Engineer: The target is GTP cyclohydrolase 1 feedback regulatory protein, from an animal. The site covers two helical stretches and nearby loops and strands, and the binder is a nanobody.

Target sequence: MPYVLISTQIRMETGPTIVGDEFSDLVLMAQLEADKRTVLGNNFSEYYVNEPPRVTLNKLERLGYRVVSMTGVGQTLVWCLHKE

Starting nanobody: QVQLVESGGGLVQPGGSLRLSCAASGFEGFEDYDIVMGWFRQAPGQGLEAVAAIRLIKGTAYYADSVKGRFTISRDNSKNTLYLQMNSLRAEDTAVYYCAAFFWNYYDPYDNLEYWGQGTLVTVSS

A model of the two together, with the target as the first chain:
């Protein structure tokens, strides 16, 4: 899986930053020190970190990822990263 | 030279338990690396599935949803051995299980290393 999405809502200075879902690379989630939570009523799990997206982006750069694209949907900012 | 050697596979009945071991060696000289170790499995005709992972220093464990609550990953620092305790085994847990270690350098994003064991077969059959 060469692409990674991260996202945040509300405030870019505090997080949390969403870094994965139930299909995400388990080793990457461990490397990012992500926590997993289950969203009640949706049968949906996500991985998050309690840090701003800037910190997560810097970690991903150290793991060899580069930002390919960024977009906003509503109050959500999304970064798409790729590792060669 | 990093080496990973799995053991502890075998035949077990549904609902049973099994403990896999992964003897690790050659980790000297990797002080500038963060290390994640994990267990992966491959059932006949299926792709490789990550089962569990652990951050080596901090000890934080991560689990696939399919095994959470049934499997426990742990490490014995004194023996440099990784374990997978498998409880409440099911037929769908039948697979070859692999130990792996992932090294990433704090100072060089292109210095990432990956090592794999040879695998050990677990068969869950009534």
């Amino acid at each position: 899986m060469p692409y990674v999405l991260i996202s945040t809502q509300i405030r870019m200075e505090t997080g949390p930053t969403i870094v994965g879902d139930e299909f995400s690379d388990l080793v990457l989630m461990a490397q990012l020190e992500a926590d997993k939570r289950t969203v009640l009523g949706n049968n949906f799990s996500e991985y998050y970190v309690n840090e701003p997206p800037r910190v997560t982006l810097n970690k991903l750069e150290r793991l060899g990822y580069r930002v390919v694209s960024m977009t906003g949907v509503g109050q959500t900012l999304v970064w798409c990263l790729h590792k060669e | 030279q990093v080496q990973l050697v799995e053991s502890g596979g075998g035949l077990v009945q549904p609902g049973g338990s099994l403990r896999l071991s992964c003897a690790a060696s050659g980790f000297e000289g990797f002080e500038d690396y963060d290390i994640v170790m994990g267990w992966f499995r491959q059932a006949p005709g299926q792709g490789l599935e990550a089962v569990a992972a652990i951050r080596l220093i901090k000890g934080t464990a991560y689990y696939a949803d399919s095994v959470k609550g049934r499997f426990t990953i742990s490490r014995d620092n004194s023996k440099n051995t990784l374990y997978l305790q498998m409880n409440s085994l099911r037929a769908e847990d039948t697979a070859v299980y692999y130990c792996a270690a992932f090294f990433w350098n704090y100072y060089d994003p292109y210095d990432n290393l990956e090592y794999w064991g040879q695998g050990t077969l677990v068969t869950v059959s009534s």

Analyst: All structures and outcomes here are computed, not measured. Numbering is sequential along each chain, without an antibody scheme.

Engineer: The first step is F102N in CDR3, where the phenylalanine rests against target V27. Does it improve affinity?

Analyst: No, predicted affinity drops sharply, and no reliable pose emerges. A small polar amide is probably a poor replacement for a ring covering a hydrophobic valine. The starting design remains the parent, the best design so far.

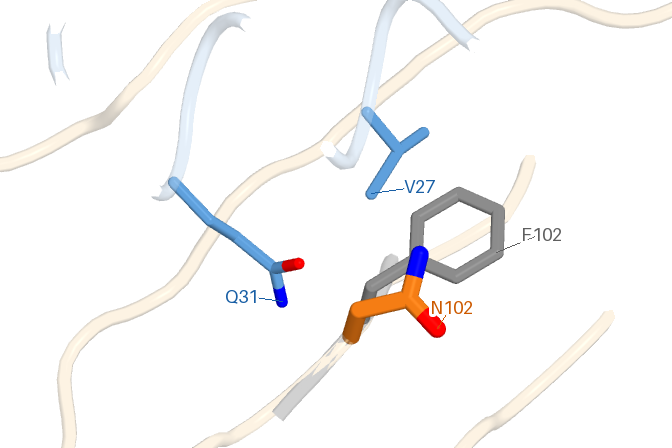
F102N near target V27 and Q31, with the old side chain gray, the new one orange and target residues blue. These views use one predicted model apiece and draw its polar contacts as dashes; a bond that most other predictions lack is treated as absent in the text.

Engineer: Next is A53E+N105Q. A53 in CDR2 touches target L26, while N105 in CDR3 grazes target R62. Is this a stronger binder?

Analyst: No, it is predicted to be far weaker, with no dependable pose. Placing a charge against leucine may be costly, though the two mutations can't be separated here.

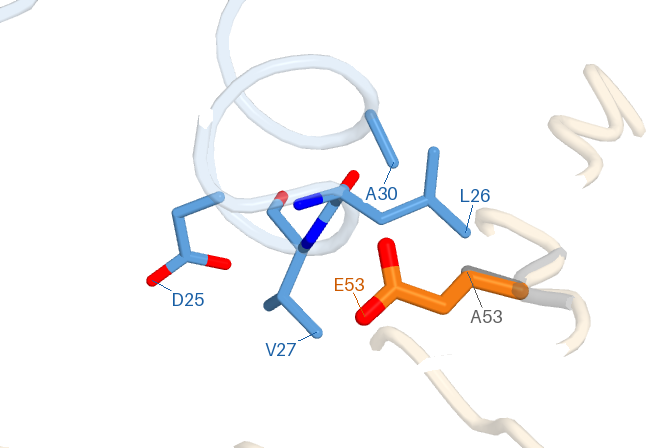
A53E overlaid on the parent's pose, near target D25, L26, V27 and A30.

Engineer: K58 in CDR2 forms a salt bridge with target E33, and F102 meets target V27. Does K58L+F102Q lose affinity?

Analyst: Yes, much of the predicted affinity is lost, and the binder's placement is uncertain. Leucine cannot form the bridge, and glutamine puts another amide by the valine. Either or both could be responsible.

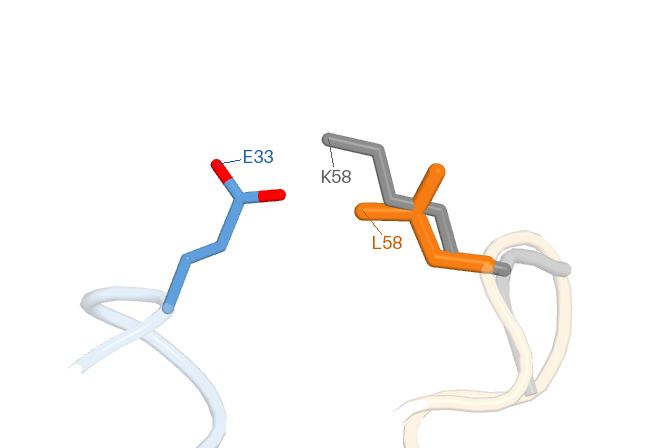
K58L overlaid on the parent's pose, beside target E33.

Engineer: F102W enlarges the ring facing target V27. Classify it as affinity-enhancing, affinity-reducing or neutral.

Analyst: Strongly affinity-reducing in the prediction, with no trustworthy pose. Aromatic character alone seems insufficient, and the indole may be too bulky for the space.

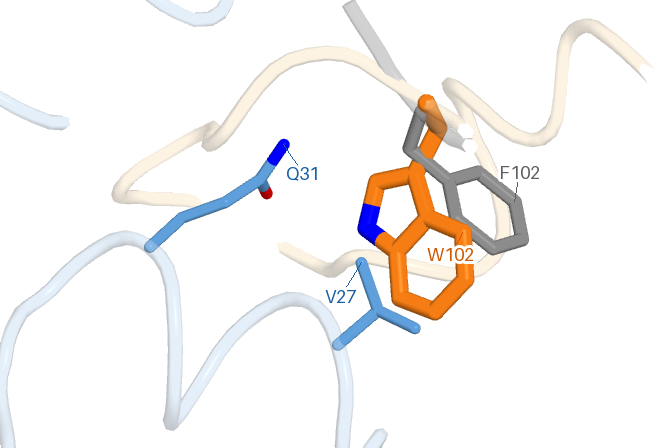
F102W overlaid on the parent's pose, near target V27 and Q31.

Engineer: A53 sits against target L26, and N112 in CDR3 brushes target L63 and K83. If we make A53D+N112F, do we lose affinity?

Analyst: Yes, computed affinity falls steeply, and no convincing complex forms. Both pairs with an acid at binder position 53 fare badly, suggesting that charge suits this hydrophobic contact poorly, but neither isolates it.

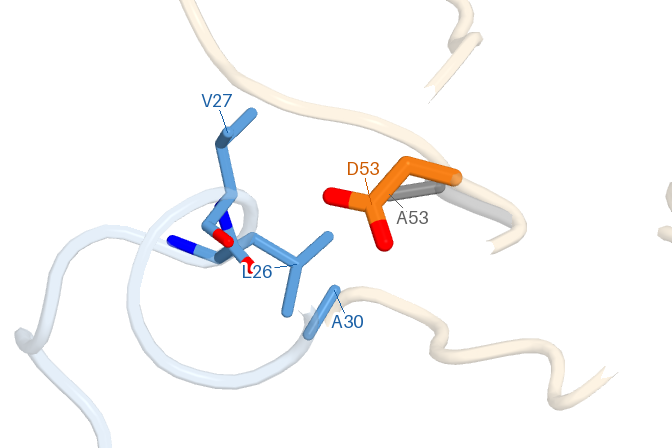
A53D overlaid on the parent's pose, near target L26, V27 and A30.

Engineer: Now Y62L+W104T. Y62 in CDR2 touches target M29 and A30 and hydrogen-bonds to the A34 backbone. W104 in CDR3 lies against target Q31 and L63. Is the binder weaker?

Analyst: It is predicted to be stronger, in fact, and becomes the parent. L62 contacts target L26, M29, A30 and Y47, while T104 hydrogen-bonds to target Q31 and still touches L63. Binder R55 loses its hydrogen bonds to the target backbone, and binder K58 its salt bridge. Broader hydrophobic packing or the small polar threonine may outweigh those losses, but this step can't say which.

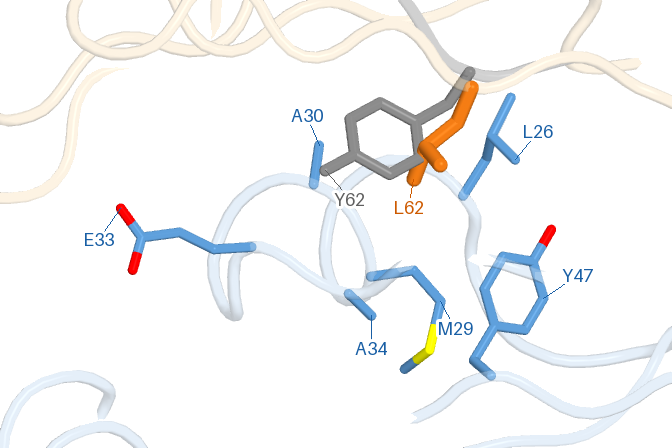
Y62L among target L26, M29, A30, E33, A34 and Y47.

Engineer: On that parent, F102M replaces the ring against target V27 with a flexible chain. Does affinity improve?

Analyst: No, modelled affinity drops. Methionine still reaches the valine, so the contact alone doesn't explain it. A flat, rigid ring may fit there more closely.

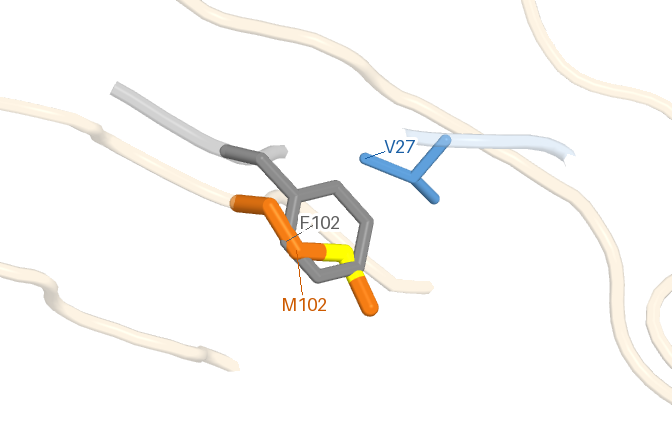
F102M beside target V27.

Engineer: P109 in CDR3 currently touches target L63 and G64. Is the P109S variant a stronger binder?

Analyst: Yes, stronger by prediction, so P109S is carried forward. S109 lies against target R62, and the binder's framework F40 regains a starting contact with target V27. Removing proline's backbone constraint may let the loop settle better.

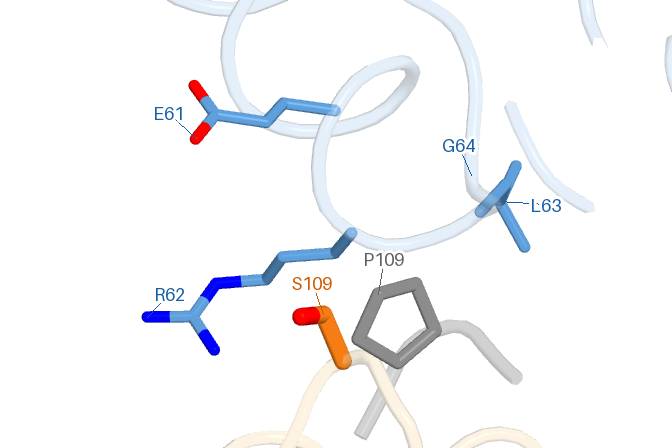
P109S near target E61, R62, L63 and G64.

Engineer: S109Q lengthens that side chain beside target R62. Does it lose affinity?

Analyst: No, predicted affinity is preserved. Glutamine touches the same arginine, and its extra length apparently adds nothing. The parent keeps serine.

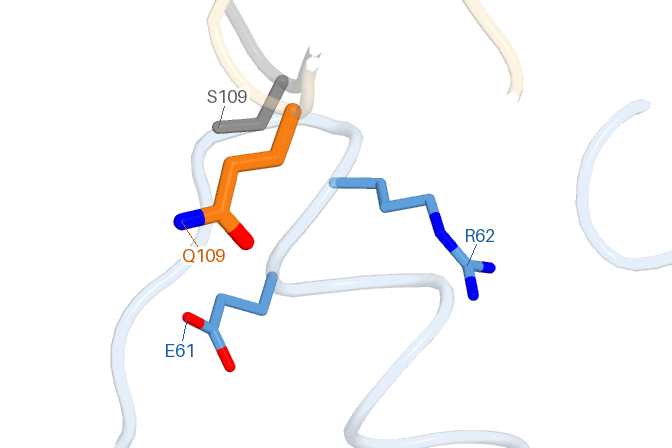
S109Q near target E61 and R62.

Engineer: R55 in CDR2 has a salt bridge with target E33, and Y106 in CDR3 only skims target R62. How would you classify R55I+Y106K?

Analyst: Neutral in the prediction, so the parent stands. I55 contacts target A30 and E33, and K106 remains marginal. Binder K58 takes over the salt bridge to E33, which may compensate for the missing arginine.

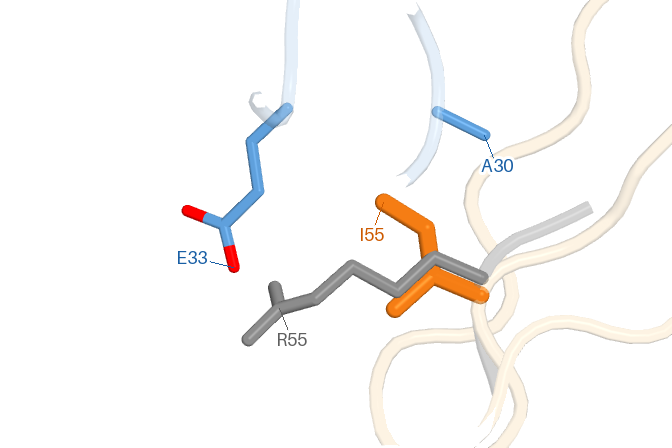
R55I near target A30 and E33.

Engineer: Back to S109, against target R62. If we make S109D, do we lose affinity?

Analyst: No, computed affinity is kept, without a gain to carry forward. D109 touches target E61 and R62. Repulsion from the nearby glutamate may offset any attraction to the arginine.

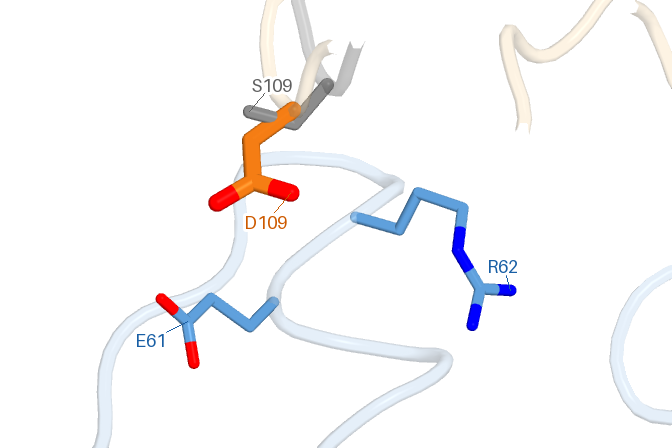
S109D beside target E61 and R62.

Engineer: Y107N+S109N changes a CDR3 tyrosine with no consistent target contact, plus the serine on target R62. Does that weaken binding?

Analyst: It is predicted to be equivalent, and the parent stays. N107 finds no lasting partner, N109 touches target R62, and binder Y106 now leans on that arginine too. Position 109 seems to accept various polar side chains.

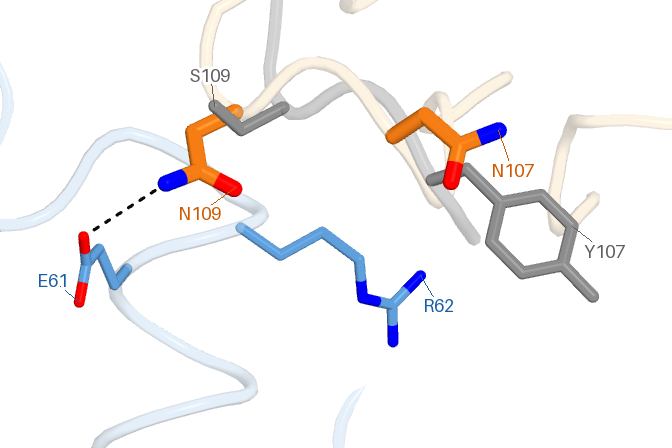
Y107N+S109N with target E61 and R62.

Engineer: V36 in CDR1 sits against target A30 and Q31. Does V36L improve affinity?

Analyst: No, predicted affinity drops sharply. Leucine keeps those contacts and adds target V27, and binder K58 regains its bridge, but binder A53 comes off target L26. The larger side chain may wedge the surfaces apart, so added contacts need not mean a better fit.

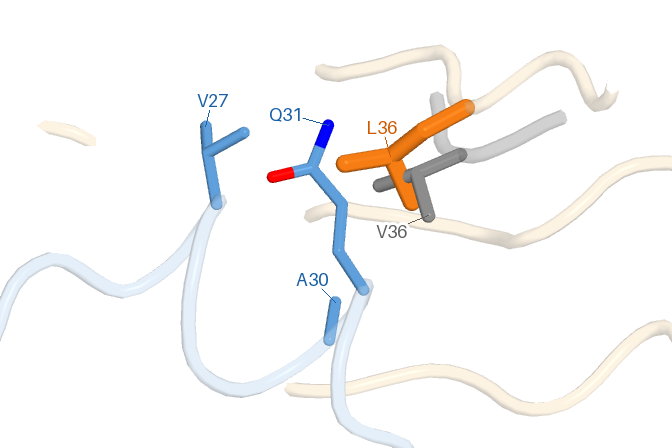
V36L near target V27, A30 and Q31.

Engineer: L62Y restores the original tyrosine where leucine touches target L26, M29, A30 and Y47. Is that a stronger binder?

Analyst: Yes, it is modelled as stronger and becomes the parent. Tyrosine keeps those contacts and recovers the hydrogen bond to the target's A34 backbone. Binder R55 again bonds to the target's A30 backbone, and K58 bridges to target E33, although binder A53 and S109 lose their packing. Offering both a ring and a hydroxyl probably helps. This suggests W104T drove the earlier paired gain, though it has no step of its own.

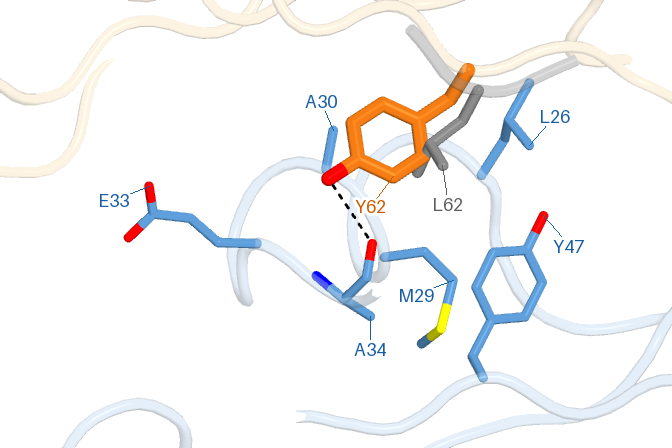
L62Y among target L26, M29, A30, E33, A34 and Y47.

Engineer: F102L puts a branched aliphatic side chain where the ring meets target V27. Does it lose affinity?

Analyst: Yes, the predicted loss is large. Leucine still touches the valine, but binder Y110 loses its contact with target R62. Hydrophobicity alone seems inadequate, and the ring may also help position CDR3.

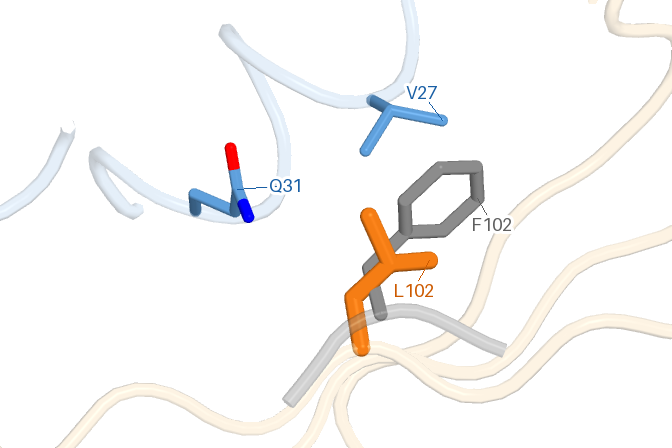
F102L near target V27 and Q31.

Engineer: Y110 in CDR3 rests on target E61 and R62. Is Y110F enhancing, reducing or neutral?

Analyst: Neutral for predicted affinity, so tyrosine stays. F110 only grazes target R62 and R66, and binder N112 slips off target L63. The hydroxyl appears dispensable despite those lighter contacts.

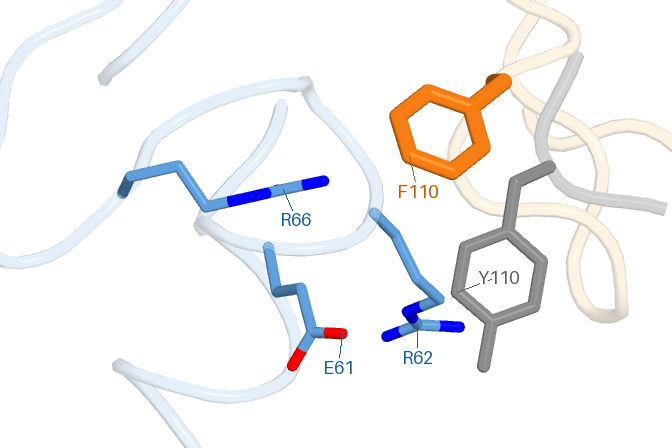
Y110F near target E61, R62 and R66.

Engineer: If we make Y110I, removing the ring that lies on target E61 and R62, do we lose affinity?

Analyst: Yes, computed affinity falls. I110 has no persistent target contact, and binder N112 loses its hold on target R62 and L63. New contacts, including a backbone hydrogen bond between binder N105 and target R62, don't compensate. Since phenylalanine is tolerated, the ring is probably what matters.

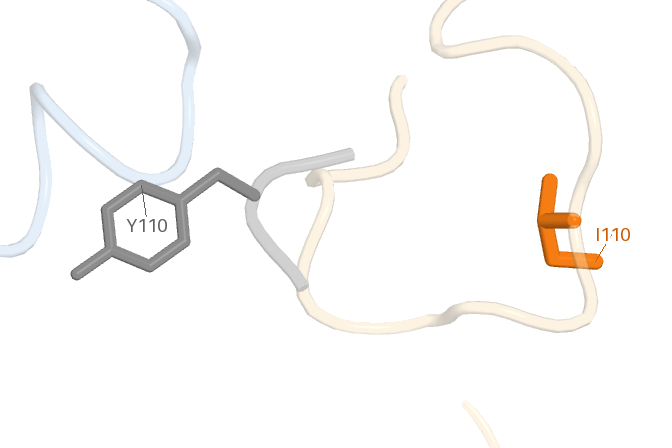
Y110I, with the parent overlaid on the variant's pose.

Engineer: F102Y adds a hydroxyl to the ring on target V27. Does it make a weaker binder?

Analyst: No, it is expected to bind about as well, and the parent is unchanged. Tyrosine keeps the valine contact. It is the only tolerated replacement tried here, which points to a preference for a single six-membered ring.

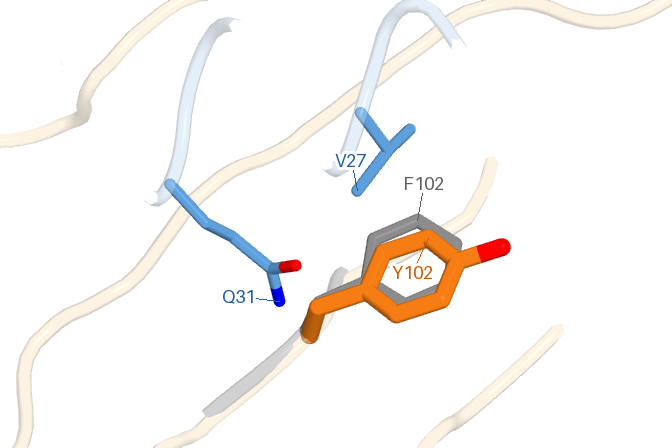
F102Y near target V27 and Q31.

Engineer: N112 hydrogen-bonds to the backbone of target R62 and touches target L63. Does N112D improve affinity?

Analyst: No, predicted affinity drops. D112 hardly reaches either residue, and binder Y110 loses target R62, though binder V36 picks up target V27. Aspartate's side chain cannot donate a hydrogen bond to a backbone carbonyl as asparagine's can, which may explain the loss.

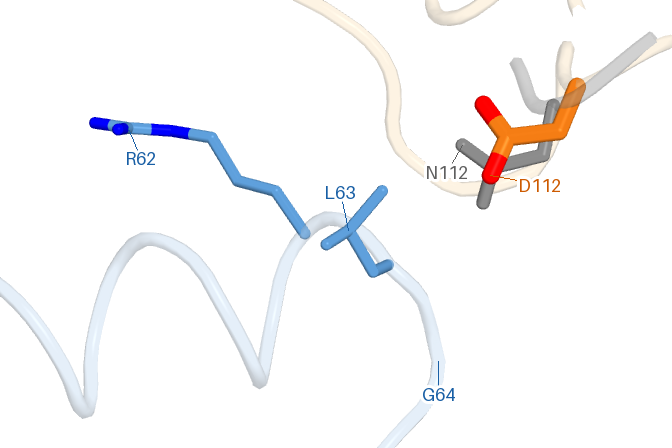
N112D near target R62, L63 and G64.

Engineer: Which design is best overall?

Analyst: The one carrying W104T+P109S, with position 62 back to tyrosine. It is predicted to bind far better than the start, with moderate confidence in the modelled interface.

Its sequence: QVQLVESGGGLVQPGGSLRLSCAASGFEGFEDYDIVMGWFRQAPGQGLEAVAAIRLIKGTAYYADSVKGRFTISRDNSKNTLYLQMNSLRAEDTAVYYCAAFFTNYYDSYDNLEYWGQGTLVTVSS

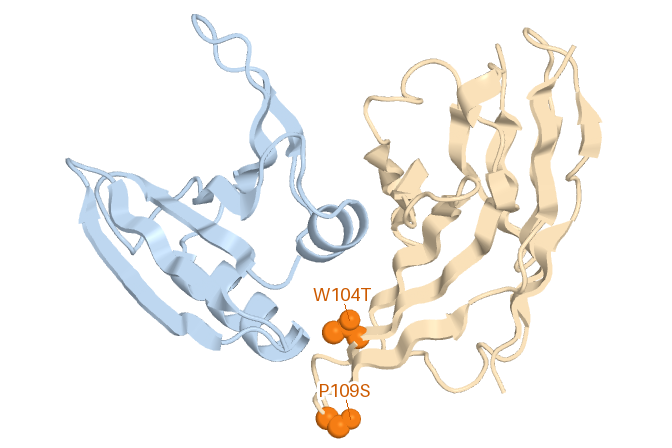
The final complex, with the target pale blue, the binder pale orange and the side chains from W104T+P109S as orange spheres.

Engineer: What does this target want from a binder?

Analyst: Along the target's helix from L26 to Q31, the predictions favor close, size-matched packing: phenylalanine or tyrosine at binder position 102, valine at 36, and tyrosine at 62, which also reaches the target backbone. Framework F40 and A50 touch this helix too, but are untested. Binder R55 and K58 pair with target E33, and one bridge may suffice.

Around target E61 to L63, they favor an aromatic ring at binder position 110, asparagine at 112, a polar residue in place of proline at 109, and probably threonine over tryptophan at 104.

They disfavor a non-aromatic or larger ring side chain at 102, leucine at 36, isoleucine at 110 and aspartate at 112. Acids at 53 also look risky, though that evidence comes only from paired mutations.